The target is a stress-response A/B barrel domain-containing protein from Bacteroidia.

Target sequence: MKNAPSDVLVHHVYFWLHEPDSPDAREQMQRALEELSTIETIRYAHLGVPAATESRDVVDHSYTYSLMLFFDSKEDQDSYQIDSQHLQFVEENQHLWERVIVYDSVKW

Starting nanobody (VHH), numbered sequentially along the chain: EVQLVESGGGLVQAGGSLRLSCVASGIDIEDEVMAWYRQPPGNERDWVATIYKDLTKYADSVKGRFTVSRDNAKNTLYLQMNSLEPEDTATYYCWDAYKGIWGQGTLVTVSS

Folding the sequences together gives this model.
């Protein structure tokens, strides 16, 4: 992570949709993730889908969407968690996914 | 099994107060983003208040009148509602954002 501040918190979220092949579900989820990424405490966002890399035992391509958010501090992530745009994202879209996994990390 | 059960609703005169409770079972609410929503008769569900750790946020319509809190030892979320107005009449729901779980709701009716 070139150019990241030394106290950056990386909030990485993986979503599995109930209907990952539904164009309507995908369109709604993509719009929702784009809107979510506009929250002001987010320093950087990467919105993704599984990459077409080799299928190895350690590679999990089964998720539908990846959301990777960078915050300047734990305080900024806490503010994000209670932000009204984040609450709206969850309330309006949580019916779309069946599983979510979160990995939070900091620089070593 | 995760459940949220609201209680404390009822009929109250305008200007009065009520305290709602939401008892959680099957989860520990201490580190959850917990919220209160309300659904006025014939209308959509509206956000009221959120609590996460020591942070709280309120809808503009309830700021200064409502207070969200929790008692981690009792695994219970509270909504203290003061200076109630007829416009506060609604079914109130508690919600665990991370688990996506809603309570069944408790009805608050504010009469003039």
């Amino acid at each position: 992570m070139k150019n990241a501040p030394s106290d950056v918190l990386v909030h990485h979220v993986y979503f599995w949709l109930h209907e990952p092949d539904s164009p309507d579900a995908r369109e709604q989820m993509q719009r929702a993730l784009e809107e979510l990424s506009t929250i002001e405490t987010i320093r950087y966002a990467h919105l993704g889908v599984p990459a077409a890399t080799e299928s190895r035992d350690v590679v999990d391509h089964s998720y539908t969407y990846s959301l990777m958010l960078f915050f300047d501090s734990k305080e900024d992530q806490d503010s994000y968690q209670i932000d009204s745009q984040h609450l709206q994202f969850v309330e309006e879209n949580q019916h779309l996914w069946e599983r979510v996994i979160v990995y939070d990390s900091v620089k070593w | 099994e995760v459940q949220l059960v609201e209680s404390g609703g009822g009929l109250v005169q305008a200007g009065g107060s009520l305290r709602l409770s939401c008892v959680a079972s099957g989860i520990d609410i201490e580190d959850e983003v917990m919220a209160w929503y309300r659904q006025p008769p014939g209308n959509e569900r509206d956000w009221v208040a959120t609590i996460y750790k020591d942070l709280t946020k309120y809808a503009d319509s309830v700021k200064g009148r409502f207070t969200v809190s929790r008692d981690n030892a009792k695994n219970t979320l509270y909504l203290q509602m003061n200076s109630l107005e007829p416009e506060d009449t609604a079914t109130y729901y508690c919600w665990d954002a991370y688990k996506g779980i809603w309570g069944q709701g408790t009805l608050v009716t504010v009469s003039s």

Every structure and binding outcome here comes from prediction, not measurement.

## Trial 1

Leu55→Ile + Trp95→Tyr alters two binder loops. In CDR2, Leu55 rests against the target's Asp78 and Ile82; in CDR3, Trp95 covers the target's Leu87, Val90 and Glu91. Predicted binding deteriorates sharply, so the starting design remains the incumbent. No reliable pose emerges. A smaller ring may cover the helix poorly, but either substitution could be responsible.

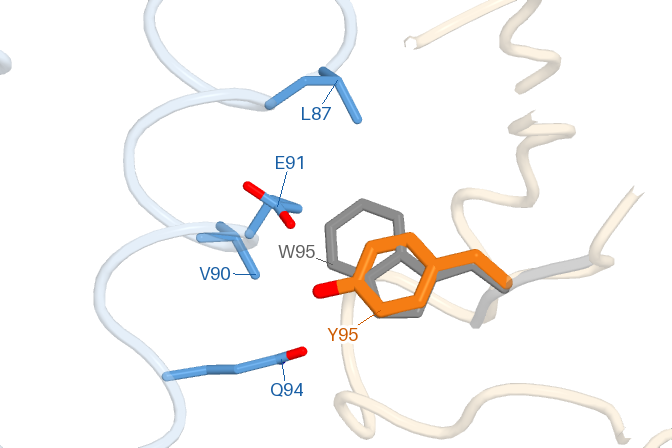
Trp95→Tyr, overlaid on the earlier pose near Leu87, Val90, Glu91 and Gln94, with the old side chain gray, the new one orange and target residues blue. Each close-up shows one of several predicted models, with close polar atoms joined by dashes; the text counts only contacts that most of the models share.

## Trial 2

Lys57→Tyr replaces a CDR2 side chain lying against target Ile82. This variant's computed binding is far weaker than the incumbent's, and its placement is uncertain. The site may accommodate a slender, flexible, charged chain more easily than a rigid ring.

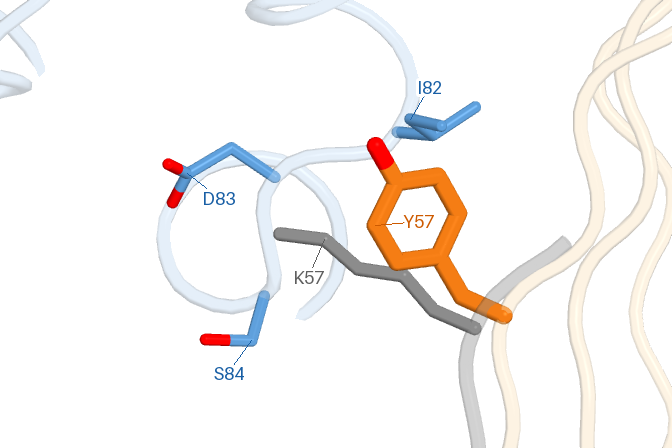
Lys57→Tyr beside target Ile82, Asp83 and Ser84.

## Trial 3

Lys53→Arg + Leu55→Ile changes two CDR2 residues. Lys53 forms a salt bridge with target Asp78, close to the like charge of target Lys74, while Leu55 touches target Asp78 and Ile82. In short, much worse binding is expected. There is no dependable structure to inspect. Charge and hydrophobicity are preserved, which suggests that shape matters at one or both positions.

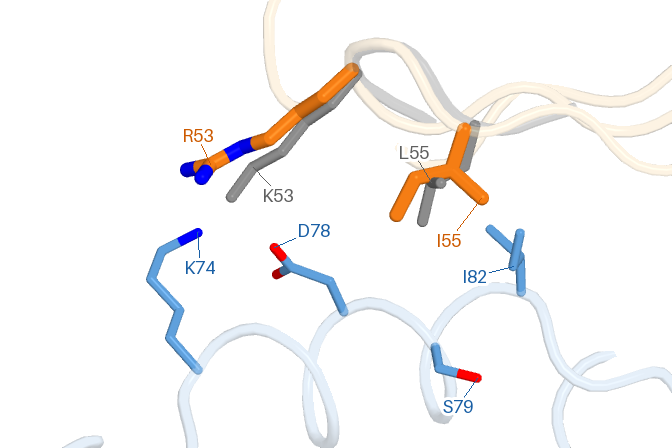
Lys53→Arg + Leu55→Ile with target Lys74, Asp78, Ser79 and Ile82.

## Trial 4

Lys57→Tyr + Tyr98→Trp replaces the lysine beside target Ile82 and a CDR3 tyrosine that hydrogen-bonds to target Gln81. Set against the incumbent, the variant's modelled binding is far inferior, with no settled pose. Lys57→Tyr is already costly alone, so little can be inferred about the tryptophan.

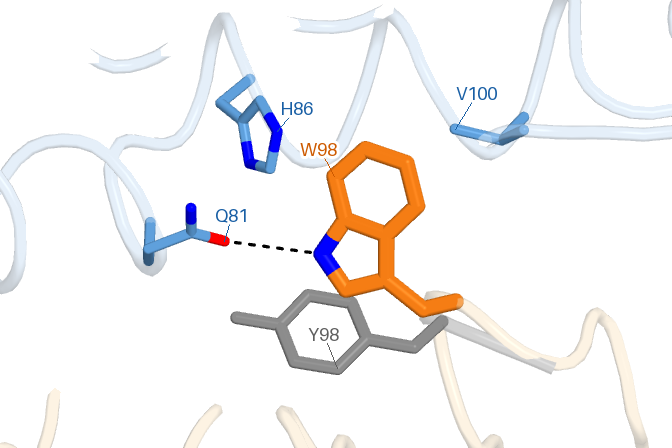
Tyr98→Trp near target Gln81, His86 and Val100.

## Trial 5

Thr50→Met + Lys57→Asn acts on two CDR2 neighbours of target Ile82, with Thr50 also reaching target Leu87. Versus the incumbent, the pair is predicted to bind far worse. Its contacts cannot be assigned. Methionine may be too long for its space, or asparagine may lack the reach and charge of lysine.

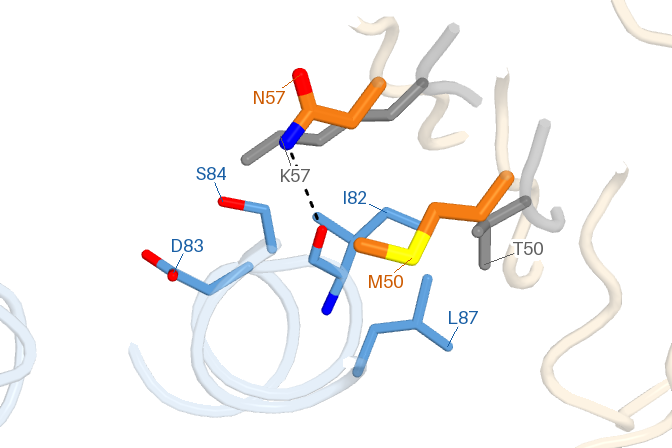
Thr50→Met + Lys57→Asn with target Ile82, Asp83, Ser84 and Leu87.

## Trial 6

Lys53→Leu + Gly100→Leu replaces the salt-bridge partner of target Asp78 and a CDR3 glycine that grazes target Gln94. Computed binding deteriorates greatly, leaving no trustworthy pose. Leucine cannot pair with a carboxylate, a plausible cost, though replacing glycine could also restrict the loop.

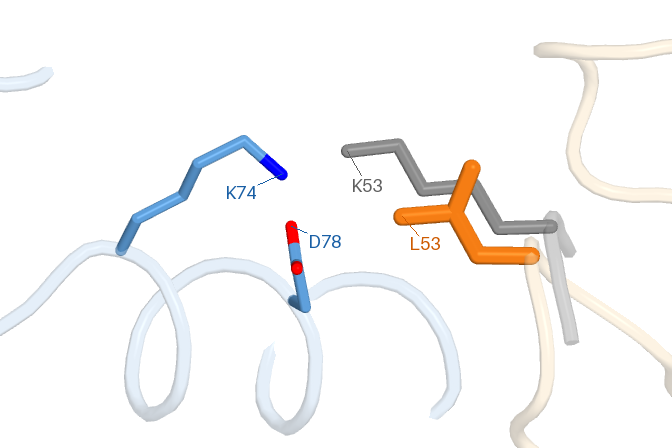
Lys53→Leu beside target Lys74 and Asp78.

## Trial 7

Ile29→Leu + Ala97→Met spans CDR1 and CDR3. Ile29 has no consistent target contact, while the backbone of Ala97 hydrogen-bonds to target Gln94. This variant's predicted binding is stronger, and it becomes the incumbent with both substitutions.

In place of that hydrogen bond, Met97 lies against the target's His86, Leu87 and Val90. Binder Leu29 still makes no steady contact. The longer nonpolar chain at 97 is a plausible source of the gain, but the two substitutions are not tested apart.

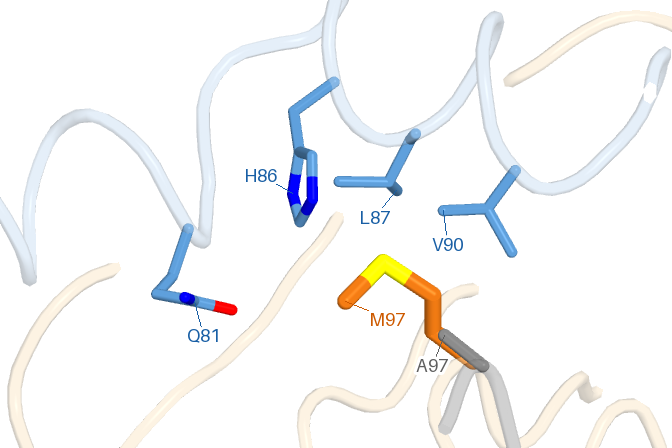
Ala97→Met with target Gln81, His86, Leu87 and Val90.

## Trial 8

Leu55→Phe + Tyr98→Phe changes the leucine against target Asp78 and Ile82 and the tyrosine bonded to target Gln81. The forecast, in brief, is much worse binding. The variant cannot be placed reliably. Extra bulk at 55, the missing hydroxyl at 98, or both may be to blame.

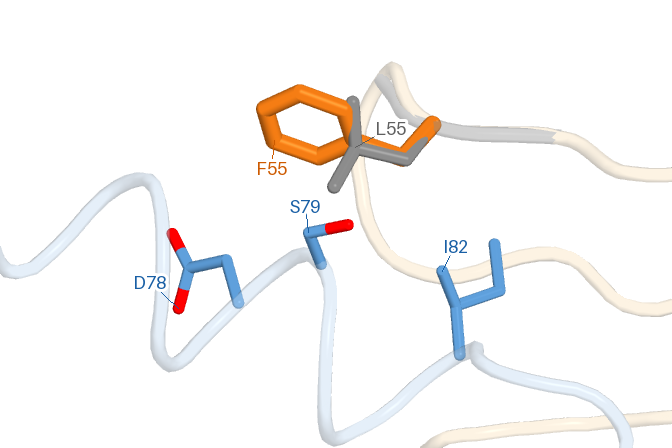
Leu55→Phe, overlaid on the earlier pose near target Asp78, Ser79 and Ile82.

## Trial 9

Lys57→Tyr again replaces the lysine against target Ile82, now in the binder carrying Leu29 and Met97. Compared with the incumbent, its predicted binding is far inferior, and the pose is unresolved. The same result in two backgrounds suggests a local difficulty with tyrosine.

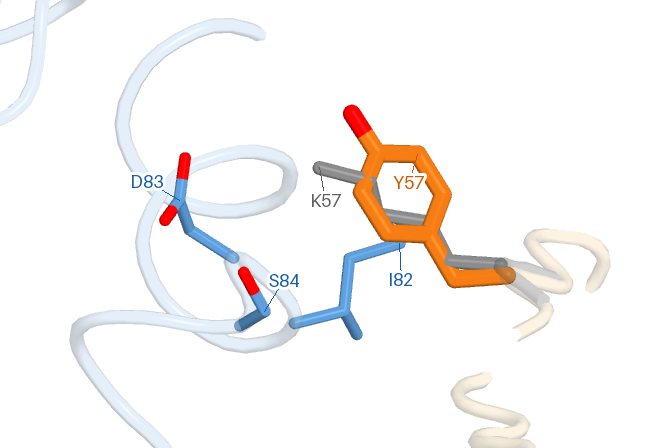
Lys57→Tyr near target Ile82, Asp83 and Ser84.

## Trial 10

Tyr52→His changes a CDR2 ring spanning the target's Asp78, Gln81 and Ile82. Versus the incumbent, it is expected to bind far worse. No clear binding arrangement emerges. The smaller, more polar histidine probably cannot cover as much of this helix.

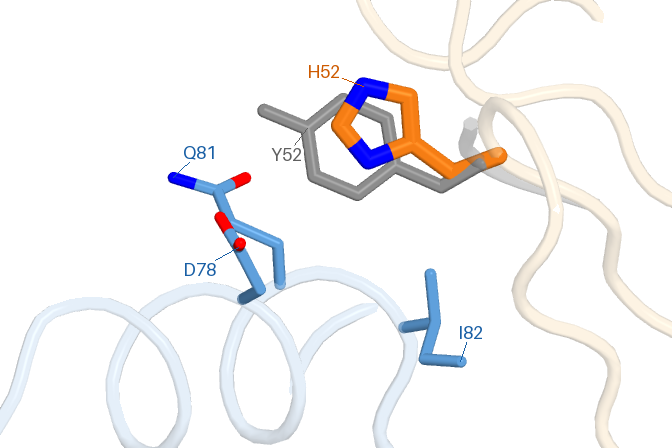
Tyr52→His with target Asp78, Gln81 and Ile82.

## Trial 11

Thr50→Ile revisits the CDR2 residue touching target Ile82 and Leu87. Predicted binding improves, and the substitution joins the incumbent.

Ile50 keeps both contacts. The binder's framework residues Tyr37 and Trp47 now also meet target Leu87, while binder Lys57 loses contact with target Ile82. Isoleucine retains threonine's branch at the beta carbon but is entirely nonpolar, which likely suits these two hydrophobic neighbours.

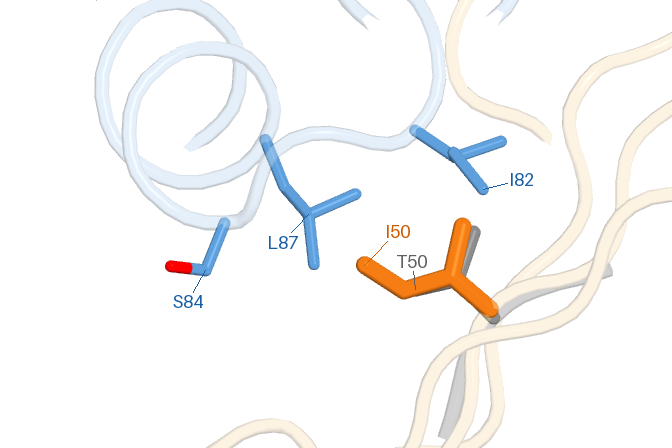
Thr50→Ile beside target Ile82, Ser84 and Leu87.

## Trial 12

Lys53→Pro + Tyr98→Asn alters the residues supplying the salt bridge to target Asp78 and the hydrogen bond to target Gln81. This variant's modelled binding is far weaker than the incumbent's, without a credible pose. Proline removes the charge and constrains the backbone, and asparagine has much less reach than tyrosine; either could matter.

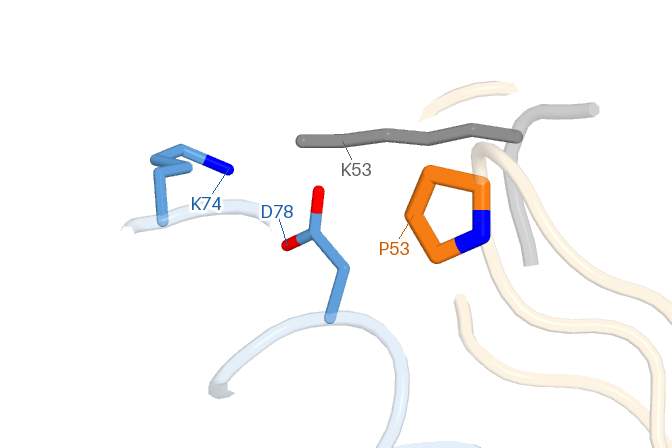
Lys53→Pro, overlaid on the earlier pose near target Lys74 and Asp78.

## Trial 13

Ile50→Leu + Gly100→Ser changes the isoleucine against target Ile82 and Leu87 and the glycine skimming target Gln94. Put briefly, the prediction is much worse binding. The interface is left undefined. A preference for beta branching at 50 would fit both this result and trial 5, but each includes a second substitution.

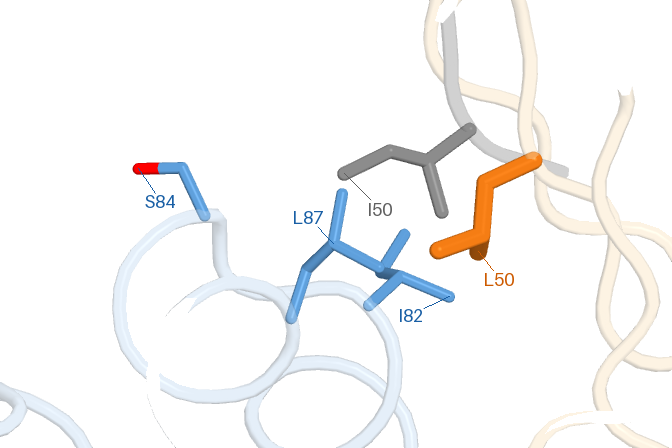
Ile50→Leu with target Ile82, Ser84 and Leu87.

## Trial 14

Tyr52→Asn + Leu55→Ile replaces two residues touching target Asp78 and Ile82, with Tyr52 also meeting target Gln81. Set against the incumbent, computed binding is far inferior.

Asn52 hydrogen-bonds to the backbone of target Asp78 and touches Ile82, but does not reach Gln81. Binder Ile55 keeps leucine's partners, and binder Lys57 returns to target Ile82. As with histidine, reduced coverage at 52 may be the cost, although Ile55 could contribute.

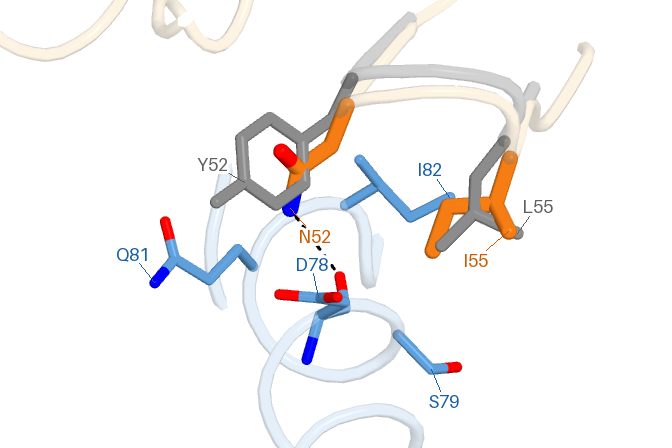
Tyr52→Asn + Leu55→Ile near target Asp78, Ser79, Gln81 and Ile82.

## Trial 15

Met97→Phe swaps the CDR3 side chain nestled against target His86, Leu87 and Val90. Versus the incumbent, it is predicted to bind far worse, and no firm pose is found. This space seems to admit alanine or a flexible methionine more readily than a broad, stiff ring.

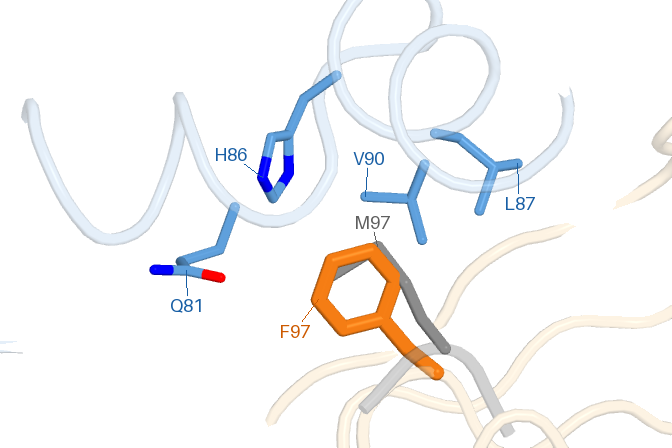
Met97→Phe with target Gln81, His86, Leu87 and Val90.

## Trial 16

Thr56→Ser + Tyr98→Pro changes a CDR2 residue brushing target Ile82 and the hydrogen-bond partner of target Gln81. Modelled binding deteriorates steeply.

Ser56 remains peripheral, and Pro98 has no lasting target contact. Target Glu91 gains a hydrogen bond from binder Tyr37 but loses contact with binder Trp102. The lost Gln81 bond and a constrained loop are plausible causes, though proline is not tested alone.

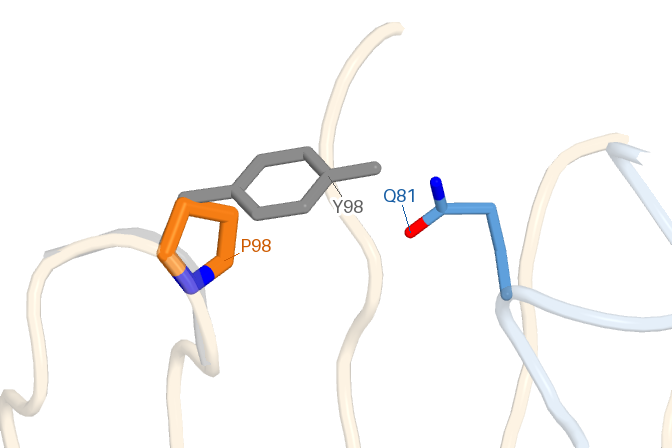
Tyr98→Pro beside target Gln81.

## Trial 17

Gly100→Tyr adds a side chain where CDR3 only grazes target Gln94. This variant's predicted binding is stronger than the incumbent's, and it is carried forward.

Tyr100 lies against the target's Val90, Gln94 and Trp97, and hydrogen-bonds to that tryptophan. A ring with a polar tip probably helps by extending the interface from the helix onto the adjoining target loop.

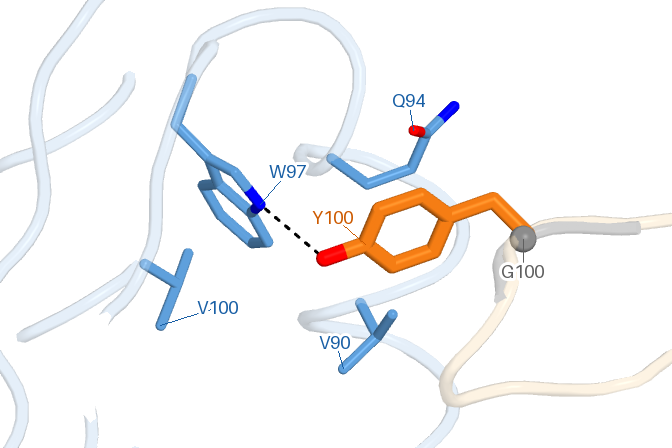
Gly100→Tyr with target Val90, Gln94, Trp97 and Val100.

## Trial 18

Lys57→Arg replaces a lysine that, in the current incumbent, forms a salt bridge with target Asp83. In short, worse binding is expected. Arg57 instead touches target Ile82 and hydrogen-bonds to its backbone. Its broader charged end apparently settles differently, and the new contacts may not repay the lost salt bridge.

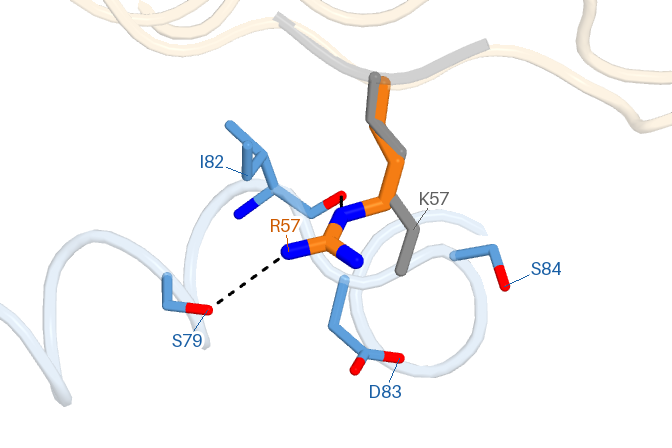
Lys57→Arg near target Ser79, Ile82, Asp83 and Ser84.

## Trial 19

Tyr52→Gln puts a flexible amide in place of the ring across target Asp78, Gln81 and Ile82. Compared with the incumbent, predicted binding is far inferior, with no reliable placement. Together with the histidine and asparagine variants, this suggests that the position needs a broad aromatic face.

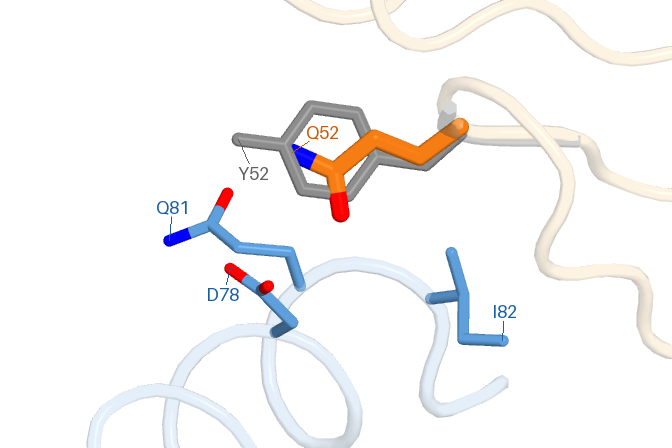
Tyr52→Gln, overlaid on the earlier pose near target Asp78, Gln81 and Ile82.

## The resulting design

The best design is the trial 17 variant, carrying Ile29→Leu + Thr50→Ile + Ala97→Met + Gly100→Tyr. It is predicted to bind far better than the start, with moderate confidence in the modelled interface.

Final sequence: EVQLVESGGGLVQAGGSLRLSCVASGIDLEDEVMAWYRQPPGNERDWVAIIYKDLTKYADSVKGRFTVSRDNAKNTLYLQMNSLEPEDTATYYCWDMYKYIWGQGTLVTVSS

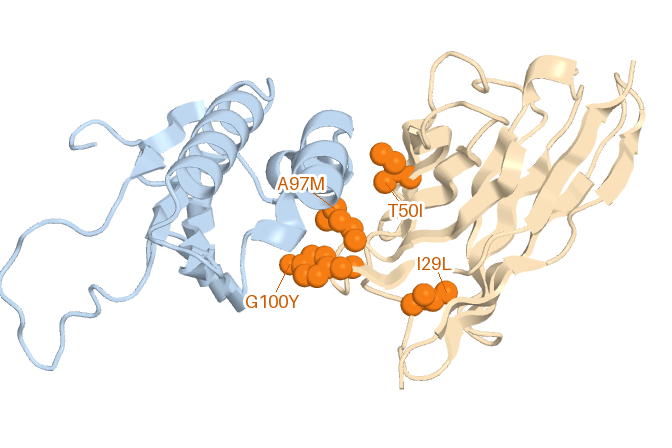
The whole final complex, with the target pale blue, the binder pale orange and side chains that differ from the start as orange spheres.

## What this target wants

The predictions favor close hydrophobic coverage of the target's helical Ile82, Leu87 and Val90. On the binder, this means a nonpolar, beta-branched Ile50 and a flexible Met97, supported by Trp95 and the framework's Tyr37 and Trp47. Binder Tyr52 supplies a broad ring over target Asp78, Gln81 and Ile82, while binder Tyr100 extends coverage to target Trp97.

Around that core, the favored design keeps polar links from binder Lys53 to target Asp78, binder Lys57 to target Asp83, and binder Tyr98 to target Gln81.

The predictions argue against smaller polar residues at binder position 52, tyrosine or arginine at 57, and phenylalanine at 97. Binder Lys53, Leu55, Trp95 and Tyr98 also seem worth keeping, although that evidence comes only from paired substitutions. Preserving charge or hydrophobicity is often insufficient here, and side-chain shape appears to matter as well.